The surface this nanobody covers lies on a putative glycosyl transferase domain protein from Chroococcales. It consists of a short β-strand and the helices and loops around it, mixing hydrophobic side chains with charged ones.

Target sequence: MPSKIQVLLASGRAIIASVPAAGTAARAIERSGGGLVVNPEDPEALATAILKLYKNPDLANILGEKGRQYAEENYAFEKTLDQYEKLFSQVIS

Starting nanobody: QVQLQESGGGLVQAGGSLRLSCAASGTTISRYWTGWYRQAPGKEREFVATITTDGSTYYADSVKGRFTISRDNAKNTVYLQMNSLKPEDTAVYYCAVYPLIIRRGGGYTTYWGQGTQVTVSS

Modelled complex:
Amino acid sequence: MPSKIQVLLASGRAIIASVPAAGTAARAIERSGGGLVVNPEDPEALATAILKLYKNPDLANILGEKGRQYAEENYAFEKTLDQYEKLFSQVIS
Amino acid sequence: QVQLQESGGGLVQAGGSLRLSCAASGTTISRYWTGWYRQAPGKEREFVATITTDGSTYYADSVKGRFTISRDNAKNTVYLQMNSLKPEDTAVYYCAVYPLIIRRGGGYTTYWGQGTQVTVSS
Repeated sequence: MPSKIQVLLASGRAIIASVPAAGTAARAIERSGGGLVVNPEDPEALATAILKLYKNPDLANILGEKGRQYAEENYAFEKTLDQYEKLFSQVIS
Repeated sequence: QVQLQESGGGLVQAGGSLRLSCAASGTTISRYWTGWYRQAPGKEREFVATITTDGSTYYADSVKGRFTISRDNAKNTVYLQMNSLKPEDTAVYYCAVYPLIIRRGGGYTTYWGQGTQVTVSS
């Protein structure tokens, strides 16, 4: 889940994430400004978030741009590579 | 309870300037994206400007270069400086606070002020 959030933020598209508000994914989206967070199992909130972005395309573009900028600053290739190298180093040996 | 109070609207001649203020209570606006929208008679409400939590600013193309959004955290207030005003800027201007976390129970999304009228005469 967290690595999918990093990739989605880097895409430059606004995100609607159905994740717990207290979780790390919600914090990342809120810190980045790259999307909207709705609680899981809440179709009314999801519909509201979709309509908000549909009716406010300038907002959607700003969210996408902020998410990309955040990903570039915080998930830069070397930082991401270091995390993946640590994770995968034992698989290679 | 979040409350937003706009002020600074009025009648101004084309080419003139106005400064709108949006004083907030019940929240700390620096923790949220905030901005301005406007609605002219017979038109949909449209985006004008946003200031994000890190202070980045964004503008609709129609106002870019003429309008400046800013925030005074000590006064819990967002401003819209409007220069080189045109008759097409005539609208009710609304302050907005938008949390990025949308919660159940209708505590979603955008909090709006009551609006302040801006009228630009030719």

Residues are numbered sequentially along each chain, not by an antibody scheme. Every structure and binding effect here is computed, not measured. The starting nanobody has no reliably predicted pose, and each mutant is built on the best design so far.

## Mutant 1: Y98H, I102L

These CDR3 mutations make the nanobody a stronger predicted binder, and both are kept. A definite pose appears, with binder His98 against target Leu59. Binder Leu102 hydrogen-bonds backbone to backbone with target Val37 on the strand and packs against Val38 and Ala49. With no earlier pose to compare, neither mutation can take the credit.

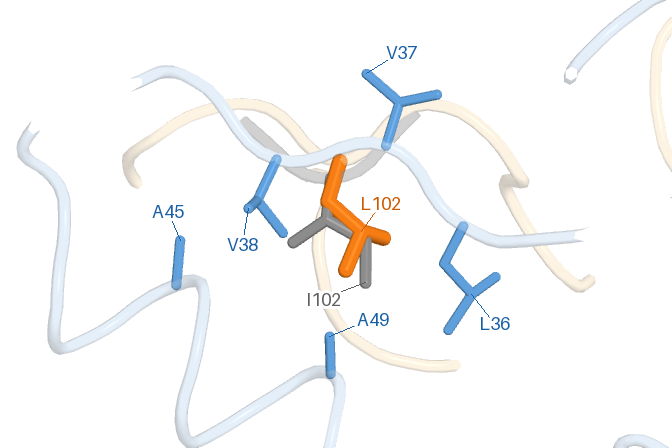
I102L near target Val37, Val38 and Ala49, with the old side chain gray, the new one orange and target residues blue. Each close-up shows one of several predicted models, with close polar atoms joined by dashes; only those that persist from model to model count as bonds in the text.

## Mutant 2: T52E, D54Y, Y108L, T110W

This mutant is predicted to bind less strongly than the best design so far, and its pose becomes uncertain. In CDR2, Asp54 had formed a salt bridge with target Lys66, which tyrosine cannot replace. The other replaced residues only grazed target Lys66, Thr48 or Lys52. The lost charge pair is a plausible cause.

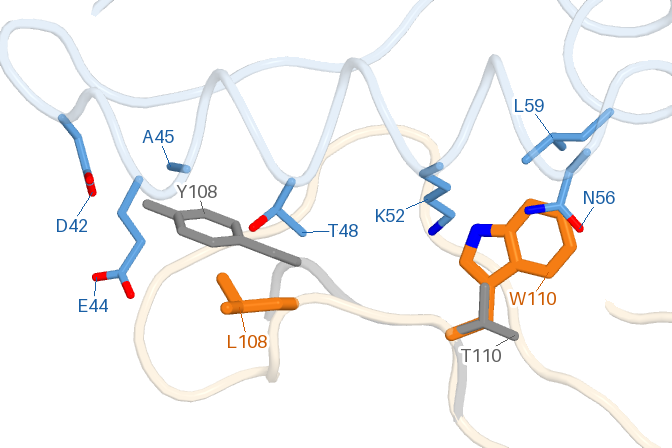
Y108L and T110W laid onto the earlier pose, near target Thr48 and Lys52.

## Mutant 3: Y108D

With Y108D, modelled target engagement improves, so it is carried forward. Binder Tyr108 only brushed target Thr48 and Lys52, and the aspartate has no steady contact either. Its neighbors do gain hydrogen bonds, from the Gly106 backbone to target Thr48 and from Thr109 to target Lys52. Perhaps the smaller, acidic residue lets CDR3 settle beside the lysine.

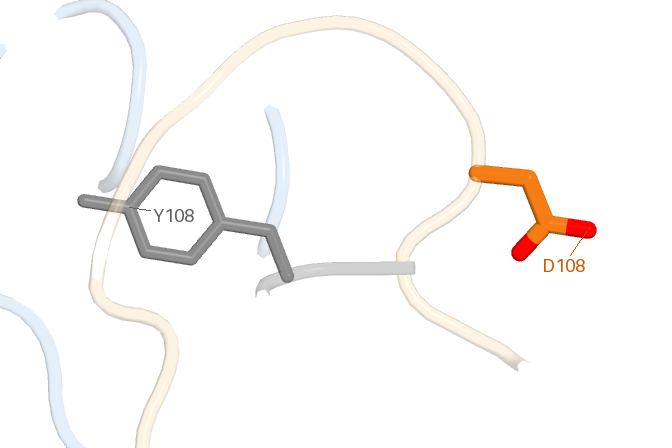
Y108D, with the old binder laid onto the new pose and no target residue close enough to draw.

## Mutant 4: D54L, S56R, L102P, G107A

These mutations leave a much weaker predicted binder with no dependable pose. Binder Asp54 and Ser56 both held target Lys66; leucine removes the charge pair, and arginine brings a like charge. Proline at 102 lacks the backbone NH used in strand pairing, so it may disrupt the link to target Val37. Binder Gly107 had only skimmed Thr48.

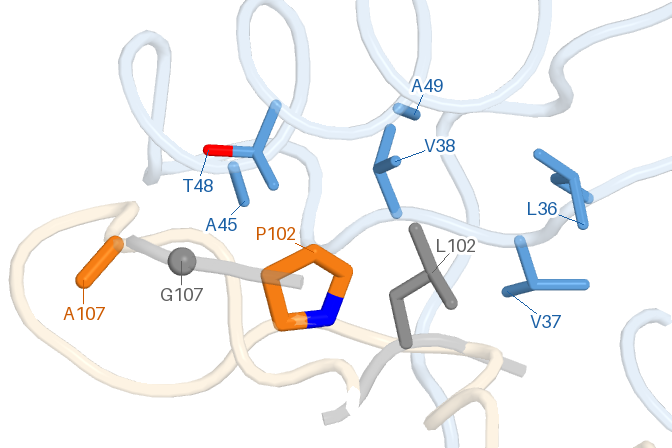
L102P and G107A near target Val37, Val38 and Thr48.

## Mutant 5: G106T, G107H

The mutant is expected to bind less well than the best design so far. Binder Gly106's backbone bond to target Thr48 disappears, neither new residue makes steady contact, and binder Leu100 comes off target Leu36. The glycines may permit a loop shape that larger residues resist.

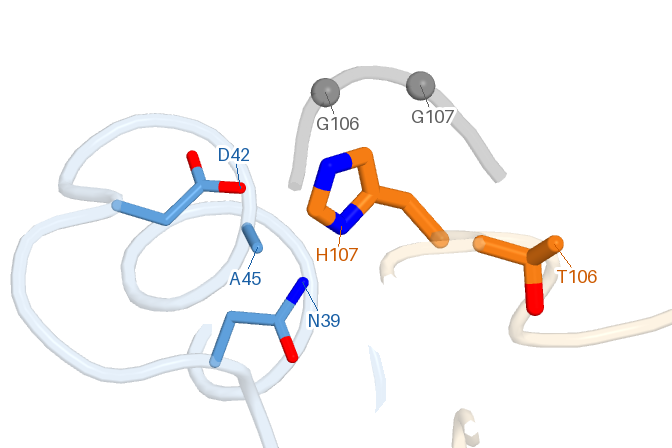
G106T and G107H near target Asn39, Asp42 and Ala45, with the old binder laid onto the new pose.

## Mutant 6: Y58F, L100F, I101H, L102G

Here predicted engagement falls sharply, and the binder cannot be placed reliably. Binder residues 100 to 102 had run along the target strand, bonding to the Val37 backbone and covering Leu36, Val37 and Val38. Swapping that aliphatic run for two rings and a glycine probably spoils the fit. Binder Tyr58, which lay on target Ile62 and Lys66, also loses its hydroxyl.

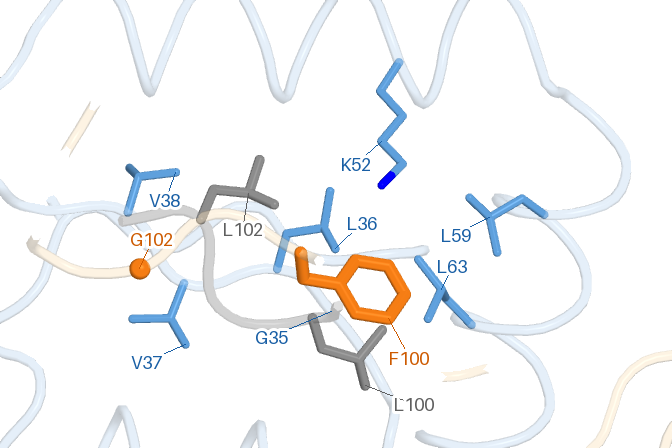
L100F and L102G beside target Leu36, Val37 and Val38.

## Mutant 7: S56E, Y58E, G105V, T109E

This set makes a far weaker binder in the prediction, without a settled pose. Glutamates might seem to suit target Lys66 and Lys52, but they replace Ser56 and Thr109, which already hydrogen-bonded to those lysines. Binder Glu58 also puts charge where a ring covered hydrophobic target Ile62, near acidic Glu65. Binder Gly105 made only glancing contact.

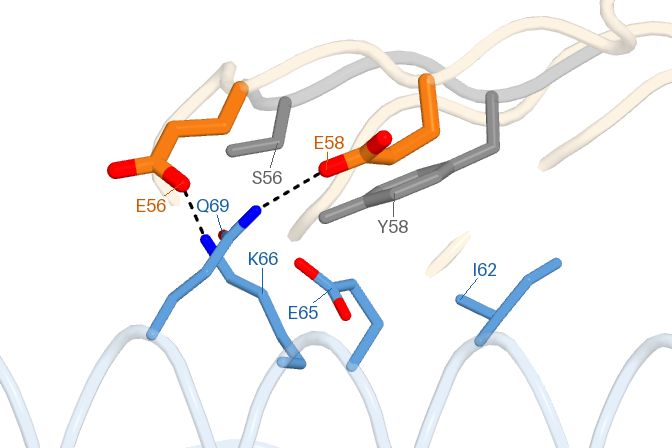
S56E and Y58E near target Ile62, Glu65 and Lys66.

## Mutant 8: W33Y, T109G

This mutant is predicted to bind more strongly and becomes the best design so far. In CDR1, Trp33 packed against target Gly33, Leu59, Ile62, Leu63 and Lys66. Tyrosine keeps Gly33, Ile62 and Leu63 and adds a hydrogen bond to the target Gly33 backbone, which a glycine leaves accessible.

Binder Gly109 gives up the hydrogen bond to target Lys52, but His98 now makes one and Asp108 packs against that lysine. Binder Leu100 shifts from target Leu36 to Gly33, and Gly106 releases Thr48. Either mutation could drive the gain.

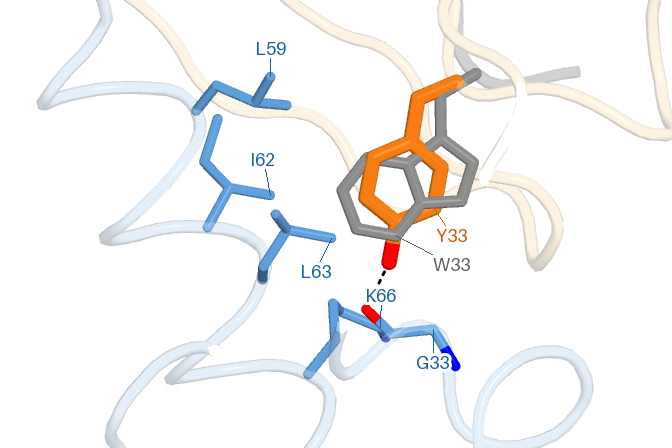
W33Y among target Gly33, Ile62 and Leu63.

## Mutant 9: Y33G, D108Y

With this pair, computed engagement is greatly reduced and no clear pose remains. Glycine removes the binder ring that covered target Ile62 and Leu63 and bonded to Gly33. Binder Asp108, by now packing on and backbone-bonded to target Lys52, reverts to the previously less favored tyrosine. Both probably hurt.

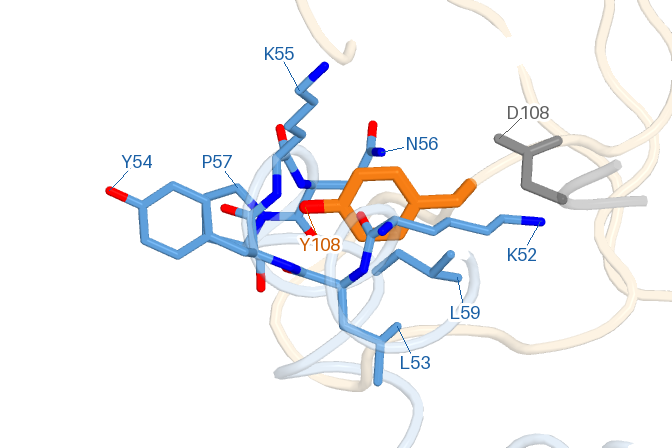
D108Y laid onto the earlier pose, near target Lys52 and Asn56.

## Mutant 10: Y58G, G109D

These mutations leave a much weaker predicted binder. Binder Tyr58 lay across target Ile62, Glu65 and Lys66, whereas glycine hardly reaches Ile62, and Asp109 finds no steady partner. Binder Tyr33, His98 and Asp108 lose packing too, and framework Asp61 ends up near like-charged target Asp58. The ring at 58 may brace the wider interface.

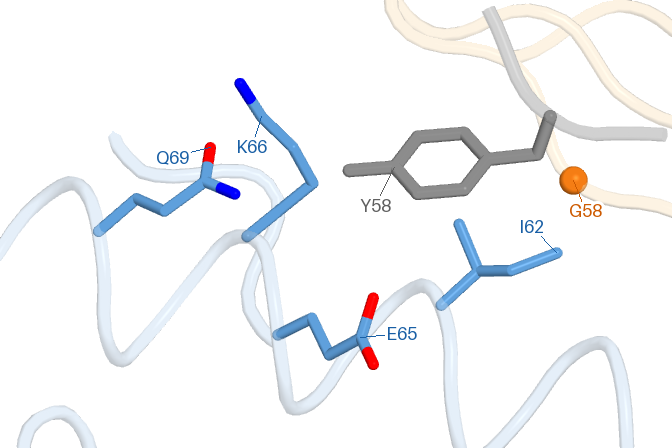
Y58G beside target Ile62, Glu65 and Lys66.

## Mutant 11: L100R, G107H

The mutant is modelled as binding less strongly than the best design so far. Binder Arg100 keeps the backbone bond to target Val37, adds bonds to the Ile29 and Glu30 backbones, and packs more widely than leucine did. His107 grazes target Thr48 as glycine did, but binder His98 loses its bond to Lys52. That loss, or the cost of tucking a charge beside target Leu36 and Leu63, may outweigh the new contacts.

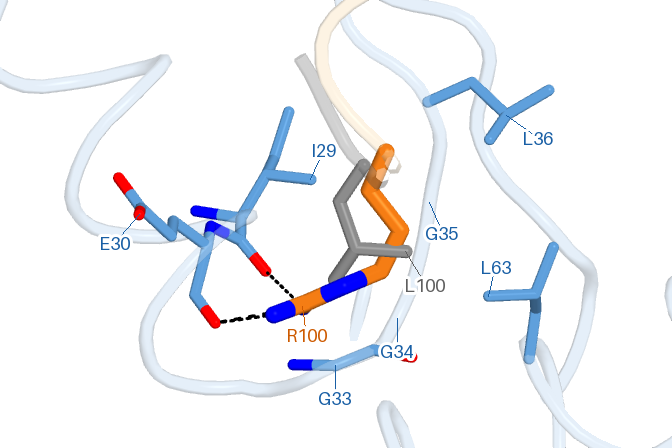
L100R near target Ile29, Glu30, Leu36 and Leu63.

## Mutant 12: T50L, S56R, R104M, D108G

For this combination, predicted engagement drops. Binder Leu50 and Met104 keep their predecessors' contacts with target Ile62 and Asp42. Arg56, however, leaves target Lys66 for Gln69, and Gly108 only skims Lys52. Binder Tyr58 also comes off Lys66, and His98 loses its bond to Lys52, so a looser hold on both lysines is the likely explanation.

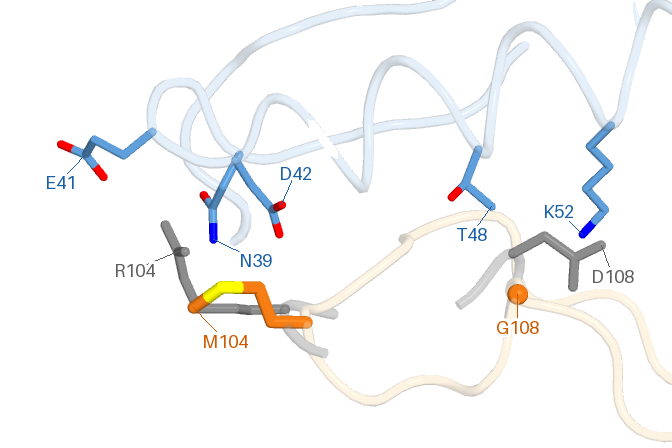
R104M and D108G near target Asp42, Thr48 and Lys52.

## Mutant 13: Y33F, T52A, G105L, G109A

These four leave a far weaker predicted binder whose position is unresolved. Phenylalanine cannot make binder Tyr33's hydrogen bond to target Gly33, and alanine trims Thr52, which packed on target Lys66. The two CDR3 glycines had little or no contact, though replacing them could restrict the loop.

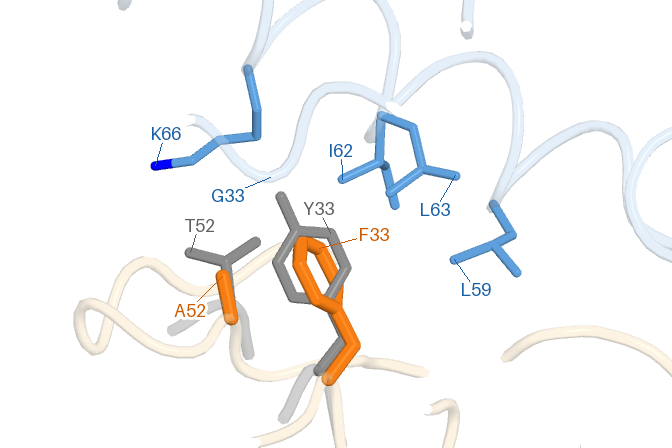
Y33F and T52A near target Gly33, Ile62 and Lys66.

## Mutant 14: Y32H, P99L, L102I, G106Q

This mutant is predicted to bind much more strongly, and all four mutations are kept. The contacts do not explain the gain. Binder positions 32 and 106 still have no steady partner, and 99 still just brushes target Leu36. Ile102, the starting residue again, keeps the backbone bond to target Val37 but not the packing on Val38 and Ala49, while Leu100 moves from target Gly33 to Glu30. A better CDR3 conformation is one possibility.

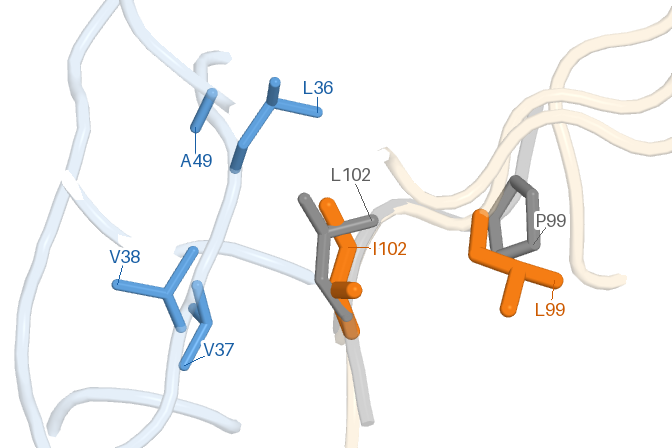
L102I and P99L along target Leu36, Val37 and Val38.

## Mutant 15: Y33N, D54N, L100I, D108Y

With these mutations, modelled engagement falls steeply and the pose is no longer trustworthy. Binder Asn33 lacks the ring that covered target Ile62 and Leu63, and neutral Asn54 cannot form the Lys66 salt bridge. Ile100 adds β-branching beside the backbone bond to target Val37, and Tyr108 replaces the aspartate against Lys52. Any of these could be responsible.

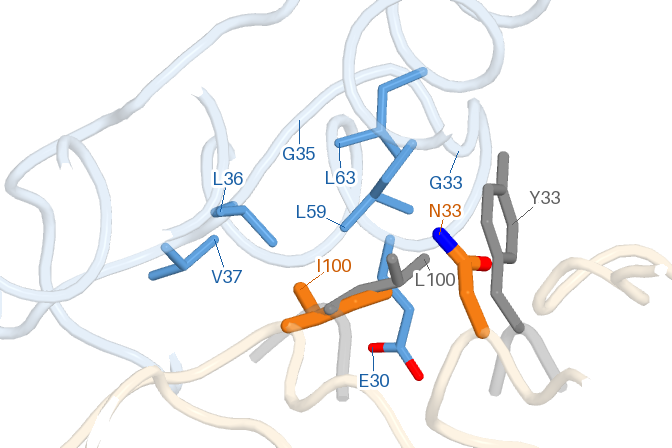
L100I and Y33N near target Gly33, Val37 and Leu63.

## Mutant 16: I101M

I101M makes the nanobody a weaker predicted binder. Methionine touches the same target residues as isoleucine, Ala21, Glu30 and Val37, but neighboring binder Leu100 loses its packing on Glu30. As this is a single mutation, it suggests that the stiffer, branched isoleucine holds the segment in better shape.

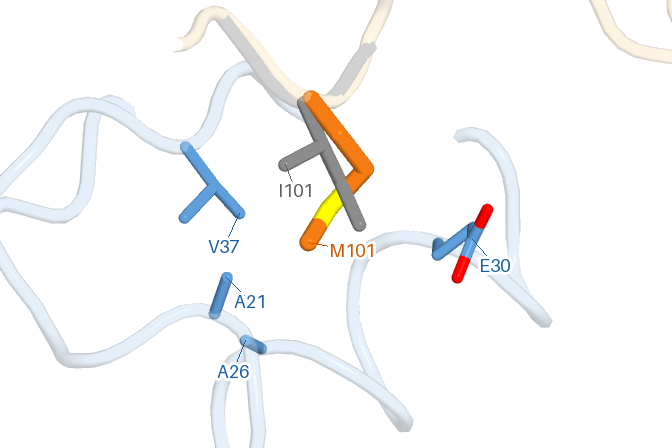
I101M among target Ala21, Ala26, Glu30 and Val37.

## Mutant 17: Y58W, L99N

The mutant is expected to bind far less strongly than the best design so far. Binder Trp58 keeps target Ile62 and Glu65 but loses Lys66, and Asn99 only grazes Leu36 and Lys52. Binder Leu100 trades target Glu30 for Leu36 and Leu63, Ile102 gains Ala49, and His98 lets go of Lys52. The added hydrophobic packing apparently cannot offset the lost lysine contacts.

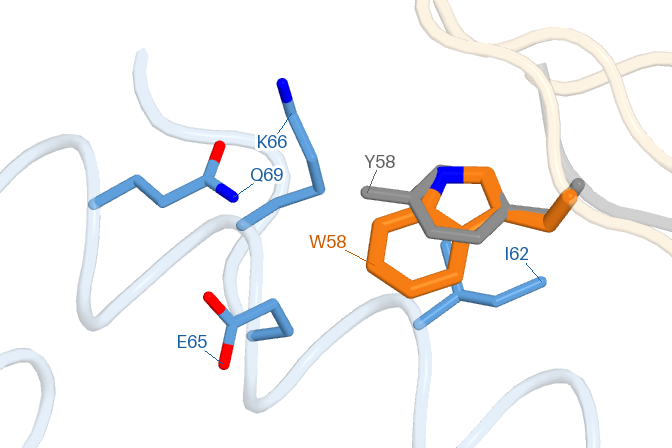
Y58W beside target Ile62, Glu65 and Lys66.

## Mutant 18: Y33F, Y58K

With this pair, predicted engagement is reduced. Binder Phe33 keeps tyrosine's packing and reaches target Lys66, but cannot hydrogen-bond to Gly33. Binder Lys58 gains a salt bridge to target Glu65 yet no longer packs on Lys66, and framework Phe47 comes off target Ile62. An exposed salt bridge may be poor compensation for those losses.

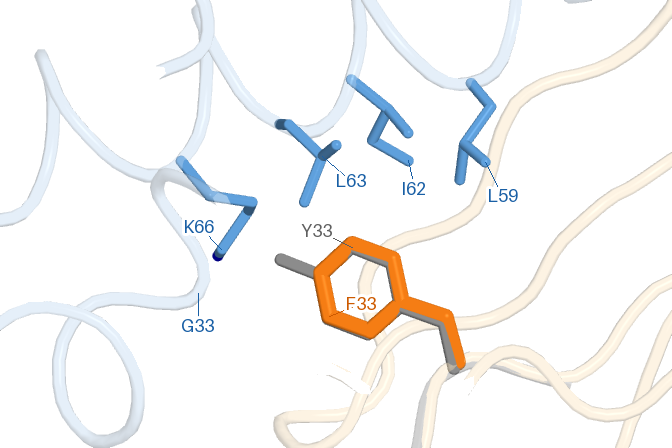
Y33F among target Gly33, Ile62, Leu63 and Lys66.

## What this target wants

The best design overall is mutant 14, which has a confidently modelled interface and is predicted to bind far better than the start. It carries Y32H, W33Y, Y98H, P99L, G106Q, Y108D and T109G.

Final nanobody: QVQLQESGGGLVQAGGSLRLSCAASGTTISRHYTGWYRQAPGKEREFVATITTDGSTYYADSVKGRFTISRDNAKNTVYLQMNSLKPEDTAVYYCAVHLLIIRRGQGDGTYWGQGTQVTVSS

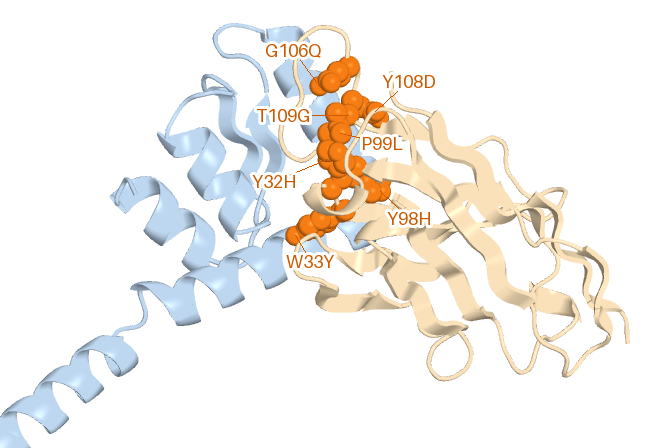
The final complex, with the target pale blue, the binder pale orange and side chains that differ from the start as orange spheres.

The predictions favor an aliphatic CDR3 stretch along the target strand: Leu100 and Ile102 bond to the Val37 backbone, with branched Ile101 packed between them. They also favor tyrosines at binder positions 33 and 58, covering target Ile62 along with Phe47 and Thr50. Tyr33 additionally hydrogen-bonds to the target Gly33 backbone.

Both target lysines appear to want polar partners. Lys66 takes acidic Asp54, small hydroxyl-bearing Ser56 and packing from binder Thr52 and Tyr58. Lys52 takes His98, Thr110 and Asp108, where aspartate beats tyrosine in a direct comparison.

The predictions argue against methionine at 101. Less certainly, since these came in combinations, they also disfavor replacing either tyrosine, neutralizing Asp54, placing arginine at 56 or 100, and putting proline or glycine at 102. Extra contacts alone are a poor guide when they come at the expense of the hold on either lysine.